# Tuning a helical minibinder against an ArsR/SmtB regulator

The surface in question is a hairpin, two strands joined by a short loop, together with the helices beside it. It belongs to an ArsR/SmtB family metalloregulator, a transcription factor from Roseibium, and it mixes charged, polar and nonpolar side chains.

Target sequence: MCSATTEGLVPSEDERLATVYRALAHPARLAILRRLRSEPGACCGDIVKCLPLAQSTVSQHLQALKDAGLLMCQVKGRCCHYRVNEAGLQFARAASADFLDEIRIVDATGSSDKAITAVEQPPVCCPEGADP

Starting binder, 90 residues: SNRMDAYIEEMRGLIEELREIARPEDEELYNDYREFSDLLREEVRELAEEAGSEEDFQRALEEFFERDQINLDEVRDQLIEDIAEIRAQQ

Predicted starting complex, target first:
């Protein structure tokens, strides 16, 4: 893996995380990951048999997942044998958790003196509060 | 045809590059790619000998790739990545 971790942390990590999100933003790709988790080492054709998709479509999904670092493959004999890339999965989990924790709204019933739920509930002249 | 010949030659060059940079722990990796390339070359030759036309050859080739679940781009792209990873470790 080419590492650019010495660059600005936010742009490099955000770009890598966005790539992961783009790769995961398709139900077929989620299904592929679940299949490969339970049966590592499958070839493209094995996966095609389990999905209502053409082989070329499955191949494109596999490439998108591999490009995002979520899959790896090993060429053996006549085909590429796919499996989940544990390092990529660990990055995806940790980076996503960090990002979502950073932007999540703290419990509105906490010690806030602001009537945040009142602003959200009662309409004021201003629009709903913007979230990032 | 001409596209298959180009692919086979590209793979040969990449596999030779892998051979040049391979460490002892990479020998199995090199052998796997060499085996794929040898098998592909042999099958393509046999299909070309049996075909009565270029159209028949292309159809037989597509059937072979489908039957044996071969994706040429997958293998080449993975080889390129493996070469890059080995070079990065050196």

Nothing here is measured in an experiment: all structures and binding effects are computed predictions. Each mutant is built on the best design so far, called the reference, and compared with it. Mutations always refer to the binder. The first reference is the starting design, which has no reliably predicted position on the target.

## E74D/I80E

E74D shortens an acidic side chain in helix 3, and I80E swaps a nonpolar one in the same helix for an acid. Neither old residue has known contacts. If these mutations are made, binding is likely to be poorer. The mutant has no dependable placement either, so contacts cannot explain the drop.

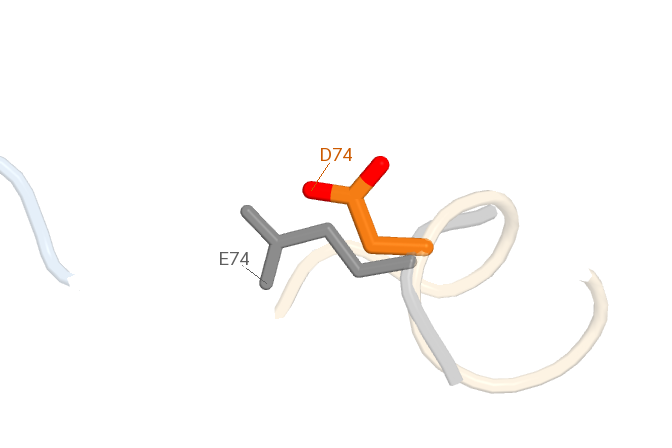
E74D with the old binder laid onto the new pose, the old side chain gray and the new one orange; target residues, blue in these close-ups, are too distant to be drawn here. Here and below, any dashes link polar atoms that lie close in one sampled model; a bond that most other predictions lack is treated as absent in the text.

## Y33Q/Q78Y

This pair removes an aromatic ring from helix 2 and adds one to helix 3, at positions with no assigned partners. Its predicted binding is probably indistinguishable from the reference's. The placement stays uncertain, and the starting design is kept.

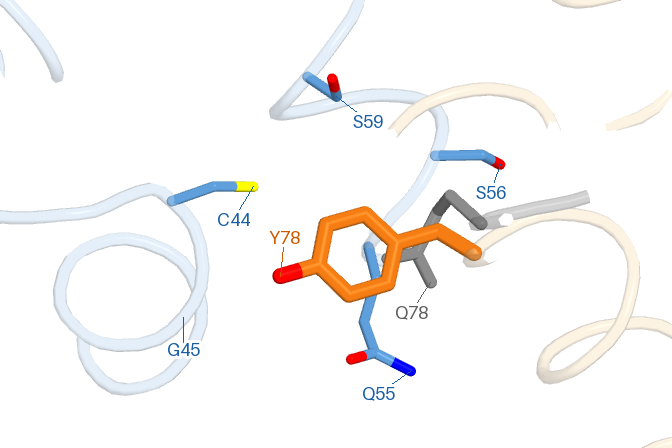
Q78Y near target C44, Q55, S56 and S59, with the old binder laid onto the new pose.

## E66D

Binder E66, in helix 3 and without established contacts, loses one methylene but keeps its charge. The change is predicted to be affinity-neutral. No trustworthy interface emerges, and the mutation is set aside.

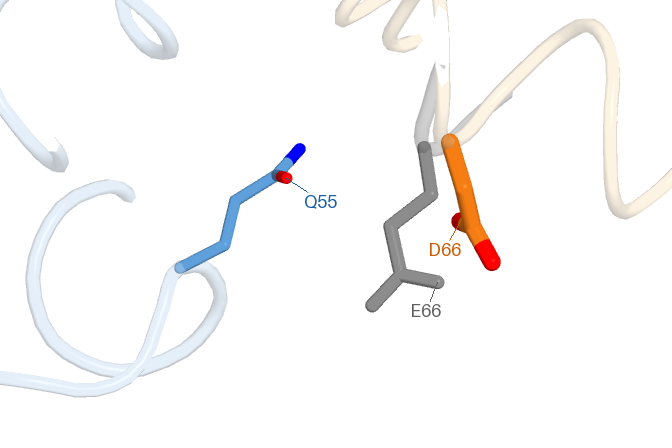
E66D shown with target Q55.

## V75N

V75N replaces a branched, nonpolar side chain in helix 3 with a small amide. What the valine touches is unknown. When the mutation is modeled, the complex is destabilized. With no settled binding mode before or after, the cause is unclear.

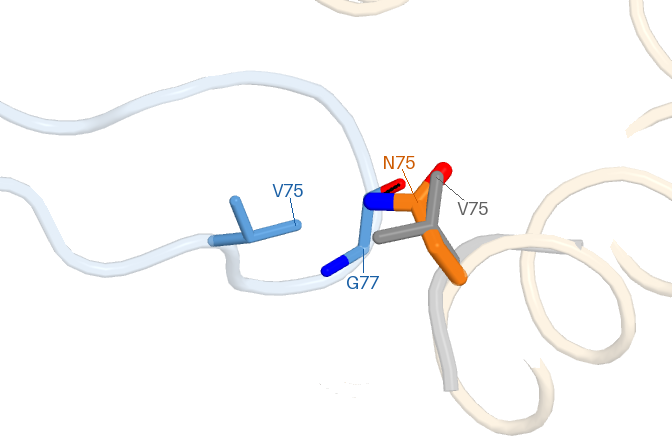
V75N near target V75 and G77, with the old binder laid onto the new pose.

## Q78Y

Here binder Q78 in helix 3, still without a defined partner, becomes tyrosine on its own. Under Q78Y, the interface is expected to become weaker. Its earlier pairing with Y33Q is neutral, but neither mutant docks convincingly, so the difference has no structural explanation.

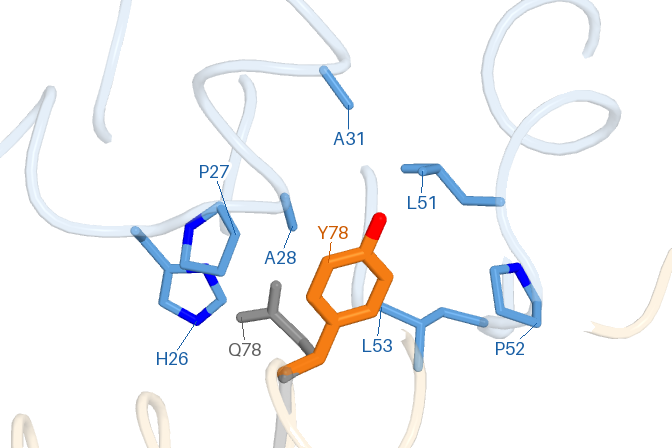
Q78Y near target H26, P27, L51 and L53, with the old binder laid onto the new pose.

## E43D/V75N

E43D shortens an acid in helix 2, while V75N puts an amide into helix 3. Neither old residue has a contact that can be trusted. If both are made, binding is likely to be better, and this mutant becomes the reference.

A defined interface now appears. Binder D43 forms a salt bridge with target R78 in the hairpin loop. Binder N75 rests against target V75 and hydrogen-bonds to the backbone of target C80. Since V75N alone is unfavorable, the gain seems to need D43, perhaps because the two residues together hold the hairpin from both helices.

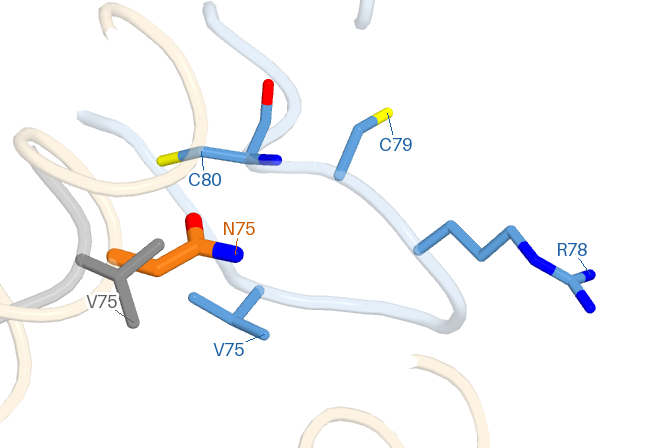
V75N shown with target V75, R78, C79 and C80.

## F64L/I70Q

Both mutations lie in helix 3. Binder F64 makes no consistent contact with the target, while I70 lies against target Q55 and S59. With leucine and glutamine in their places, predicted binding is probably far looser. The binder no longer has a clear placement. Lost packing at position 70 could be responsible, as could a change within the binder around position 64.

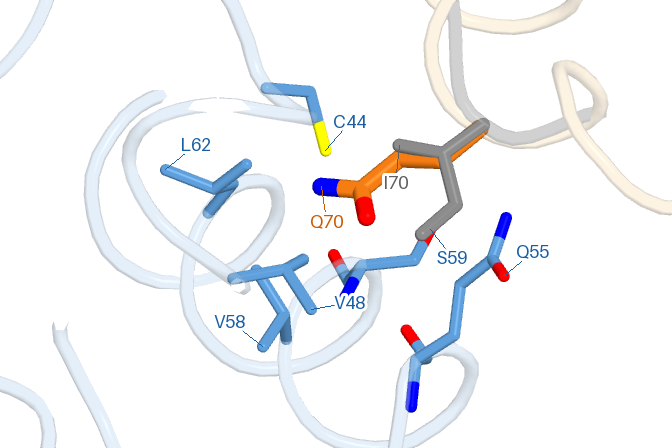
I70Q near target C44, Q55, S59 and L62, with the mutant laid onto the earlier design's pose.

## I70Q

This mutant changes only binder I70, the residue against target Q55 and S59. It is predicted to be a strongly affinity-reducing change. The binding mode again dissolves, so I70Q suffices without F64L. Although those target residues are polar, isoleucine probably offers them a compact nonpolar surface that a flexible amide cannot replace.

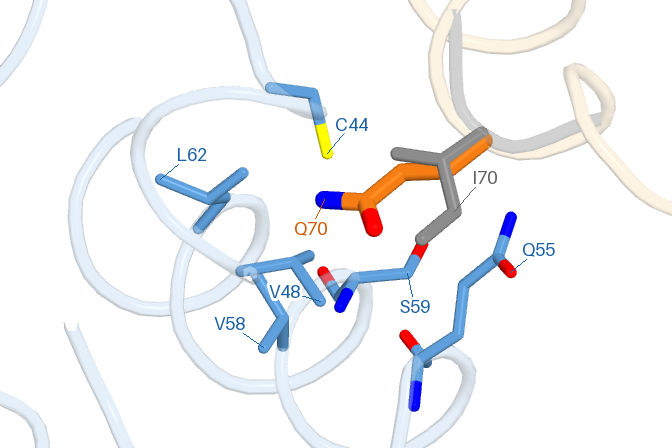
I70Q near target V48, Q55, V58 and S59, with the mutant laid onto the earlier design's pose.

## D32V/N71W

Binder D32, in helix 2, leans on target K76 and pairs with its charge. N71, in helix 3, hydrogen-bonds to the backbone of target R78 and C80 and touches C79. When valine and tryptophan are modeled there, the complex is greatly destabilized. No reliable interface remains. Valine cannot form the salt bridge, and tryptophan is probably too bulky to sit so near the backbone, but the two effects cannot be separated.

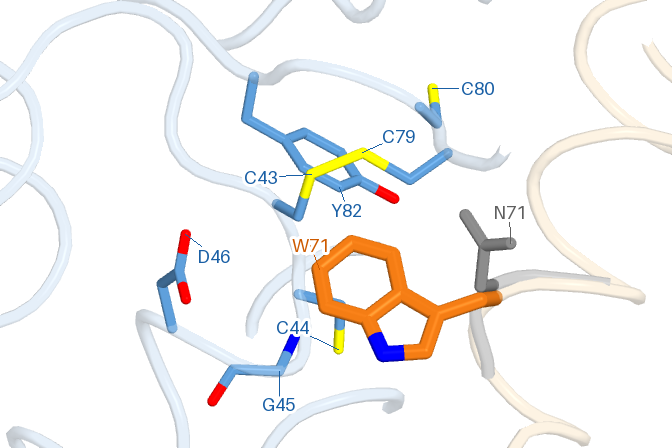
N71W near target C44, C79, C80 and Y82, with the mutant laid onto the earlier design's pose.

## Q78A

Binder Q78 reaches from helix 3 to hydrogen-bond with target K66 and pack against C73. Under Q78A, the interface is expected to become weaker. The placement turns uncertain, plausibly because a lone methyl group can neither reach the strand nor accept a hydrogen bond from the lysine.

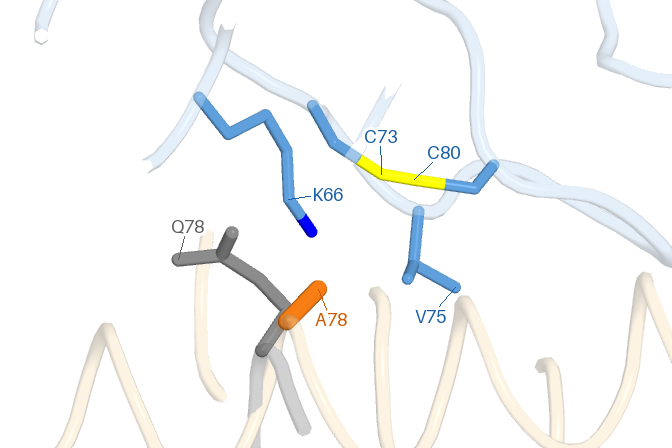
Q78A shown with target K66, C73, V75 and C80.

## L39E/E74L

This pair adds an acid to helix 2 and removes one from helix 3. Binder L39 covers target G77 and R78 in the loop. E74 forms a salt bridge with target K66 and both touches and hydrogen-bonds to Y82. If these mutations are made, binding is likely to be much poorer. The mutant cannot be placed with confidence, and the loss could stem from either position or both.

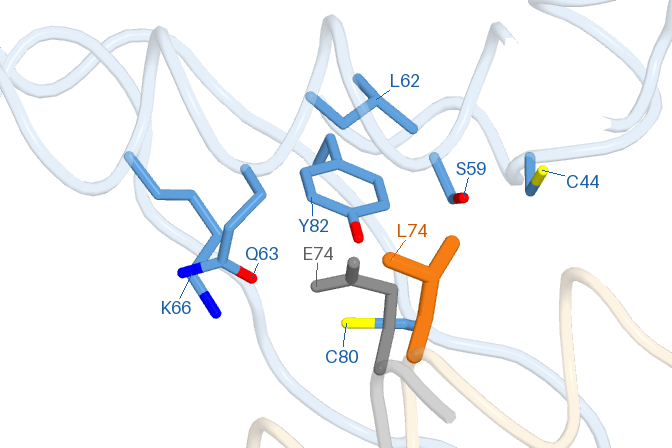
E74L shown with target C44, S59, K66, C80 and Y82.

## F36Y

F36Y adds a hydroxyl to a helix 2 ring that lies against target V75 and R78. Predicted binding is probably far tighter, and F36Y is carried forward.

The tyrosine keeps the same partners, and the differences appear in helix 3. Binder N75 gains a hydrogen bond to the backbone of target R78 and a contact with C79, while binder Q78 now touches target V75. In exchange, binder I70 leaves target S59, N71 loses its bond to the C80 backbone, and E74 loses its salt bridge with K66. The hydroxyl may favor a slightly different seating on the hairpin, though the ring's own contacts do not explain so large a gain.

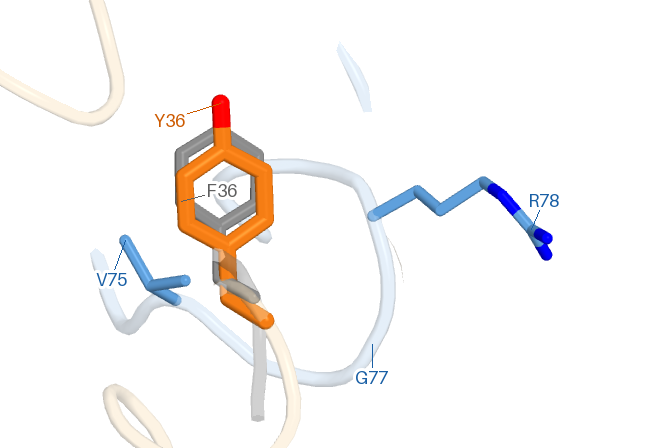
F36Y shown with target V75, G77 and R78.

## E35G/I70Q

Binder E35, in helix 2, only grazes target G77, and I70 now sits against target Q55 and S56. Changing them to glycine and glutamine is predicted to reduce affinity sharply. The docking becomes unreliable, as in the other I70Q mutants. Glycine may also loosen the helix, but it need not be invoked to explain the loss.

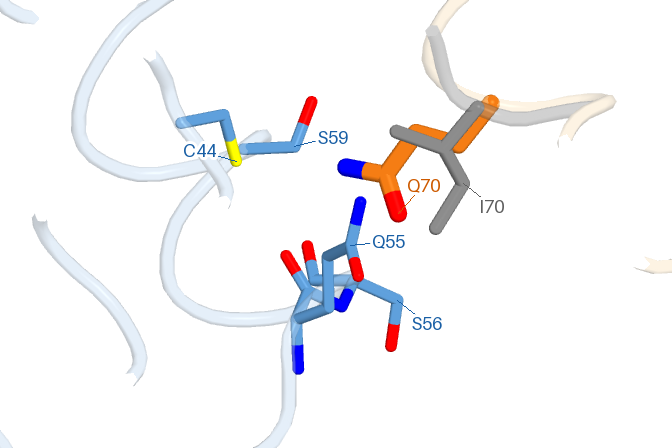
I70Q near target C44, Q55, S56 and S59, with the mutant laid onto the earlier design's pose.

## D32N/E74I

This mutant removes two negative charges. In the current reference, binder D32 hydrogen-bonds to target Q74 and makes a close salt bridge with K76, while E74 hydrogen-bonds to target S59. When the pair is modeled, the complex is stabilized, and it becomes the new reference.

Binder N32 now bonds to the backbone of target V75, and I74 nestles against target C44 and C80. The salt bridges to target K76, from binder D32 and also E28, are gone. A backbone bond and nonpolar packing on the cysteines may outweigh these charge pairs, though neither mutation can be credited alone. The earlier E74L mutant has a different companion mutation and reference, so it does not rule out nonpolar residues here.

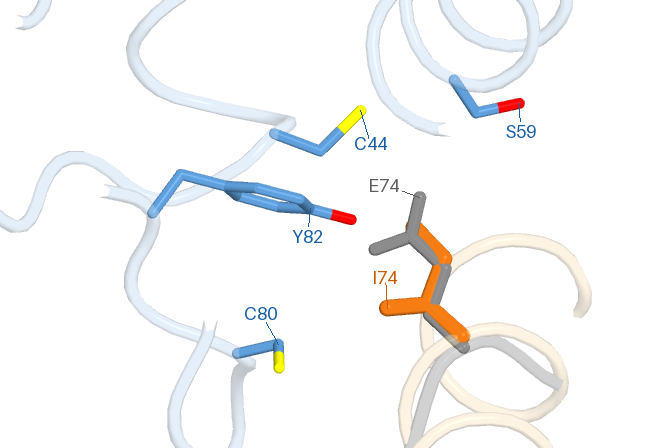
E74I shown with target C44, S59, C80 and Y82.

## L39E/N71D

Two acids are introduced beside the loop. Binder L39 lies over target G77 and R78, and N71 hydrogen-bonds to the R78 backbone and touches C79. Under L39E/N71D, the interface is expected to become weaker.

Binder E39 stays against target R78 and gains a salt bridge with it, but leaves G77. D71 merely brushes target C44, Q55, R78 and C79, and the backbone bond disappears, possibly because aspartate lacks asparagine's hydrogen-bond donor. The new charge pair apparently does not repay these losses.

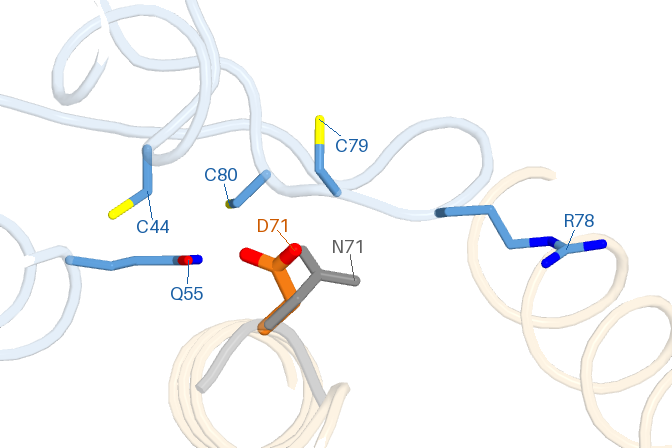
N71D shown with target C44, Q55, R78, C79 and C80.

## L39W/N75F

Aromatic rings replace binder L39, which covers target G77 and R78, and N75, which touches target V75 and C79 and bonds to the backbone of R78 and C80. If both are introduced, binding is likely to be much poorer.

Binder W39 keeps the leucine's partners. F75 contacts target V75, R78 and C79 but cannot make the backbone bonds. Binder Y36 also loses target V75, N71 loses C79, and I74 loses C44. This suggests that the added bulk pries the helices away from the target.

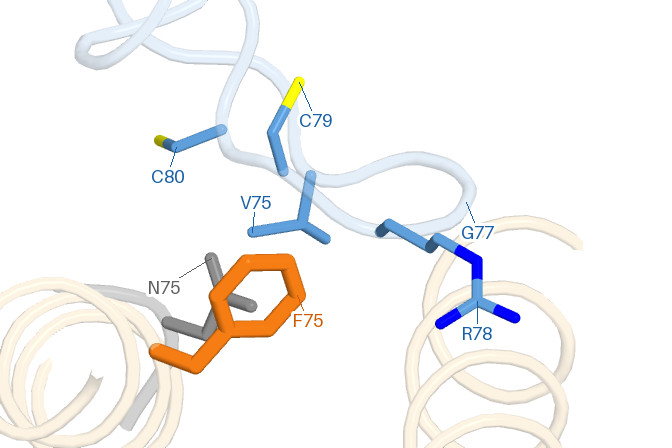
N75F shown with target V75, G77, R78, C79 and C80.

## Y33V/N71T

Both replacements are branched at the beta carbon. Binder Y33, in helix 2, rests on target V75, while N71 bonds to the backbone of target R78 and touches C79. Predicted binding for the pair is probably far looser. No dependable binding mode survives. Valine and threonine may fall short of those partners, and both are modest helix formers, but their shares of the loss are unknown.

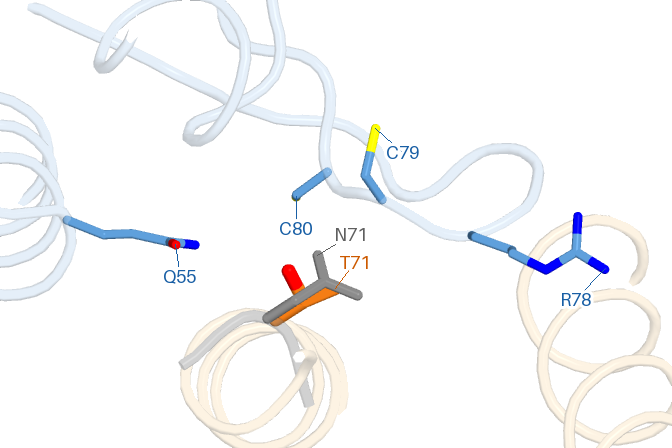
N71T near target Q55, R78, C79 and C80, with the mutant laid onto the earlier design's pose.

## D43E

D43E lengthens the helix 2 acid that forms a salt bridge with target R78, restoring the starting residue. It is predicted to be a strongly affinity-reducing change. The binder loses its defined placement even though the charge is unchanged. The shorter aspartate probably holds its carboxylate where the arginine needs it, which fits the earlier need for E43D alongside V75N.

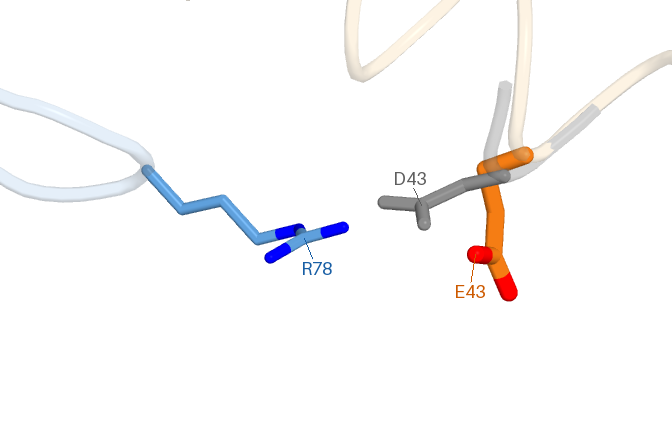
D43E beside target R78, with the mutant laid onto the earlier design's pose.

## The best design

The best design overall carries D32N/F36Y/E43D/E74I/V75N. Its predicted binding is far better than the starting design's, and its interface is modeled with confidence.

Final binder: SNRMDAYIEEMRGLIEELREIARPEDEELYNNYREYSDLLREDVRELAEEAGSEEDFQRALEEFFERDQINLDINRDQLIEDIAEIRAQQ

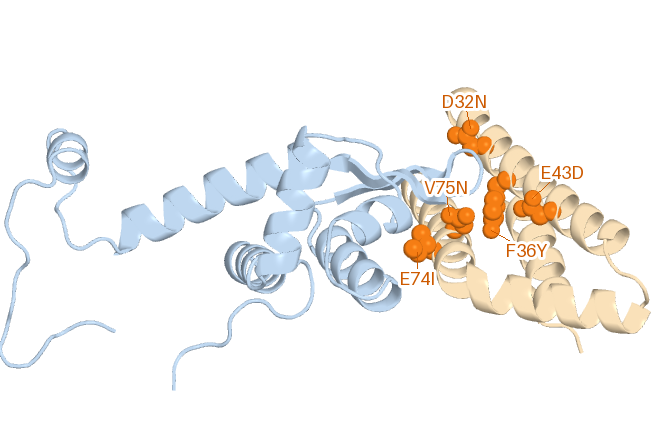
The whole final complex, with the target pale blue, the binder pale orange and the side chains that differ from the start as orange spheres.

## What this target wants from a binder

The predictions favor two helices gripping the hairpin. On binder helix 2, they favor a short acid at position 43 for target R78 and tyrosine at 36 against target V75 and R78, both supported by single mutations. Binder Y33 on target V75, L39 over the loop and N32 at the V75 backbone complete this side, though each is tested only in pairs.

On helix 3, the predictions favor small amides at 71 and 75 that hydrogen-bond to the hairpin backbone. They favor isoleucine at 70, against target Q55 and S56, and at 74, against C44 and C80, although the evidence for 74 is shared with D32N. Glutamine at 78 supplies the reach to bond with target K66 and touch C73, V75 and C80. Binder E81 also pairs with target K66 but lies near the like charge of D67, and its value is untested.

The changes to avoid, on these predictions, are a longer acid at 43, glutamine at 70 and alanine at 78. Paired mutants also argue against bulky rings at 71 or 75, and against giving up backbone hydrogen bonds for an extra salt bridge. Close fit to the hairpin appears to matter more than added charge or size.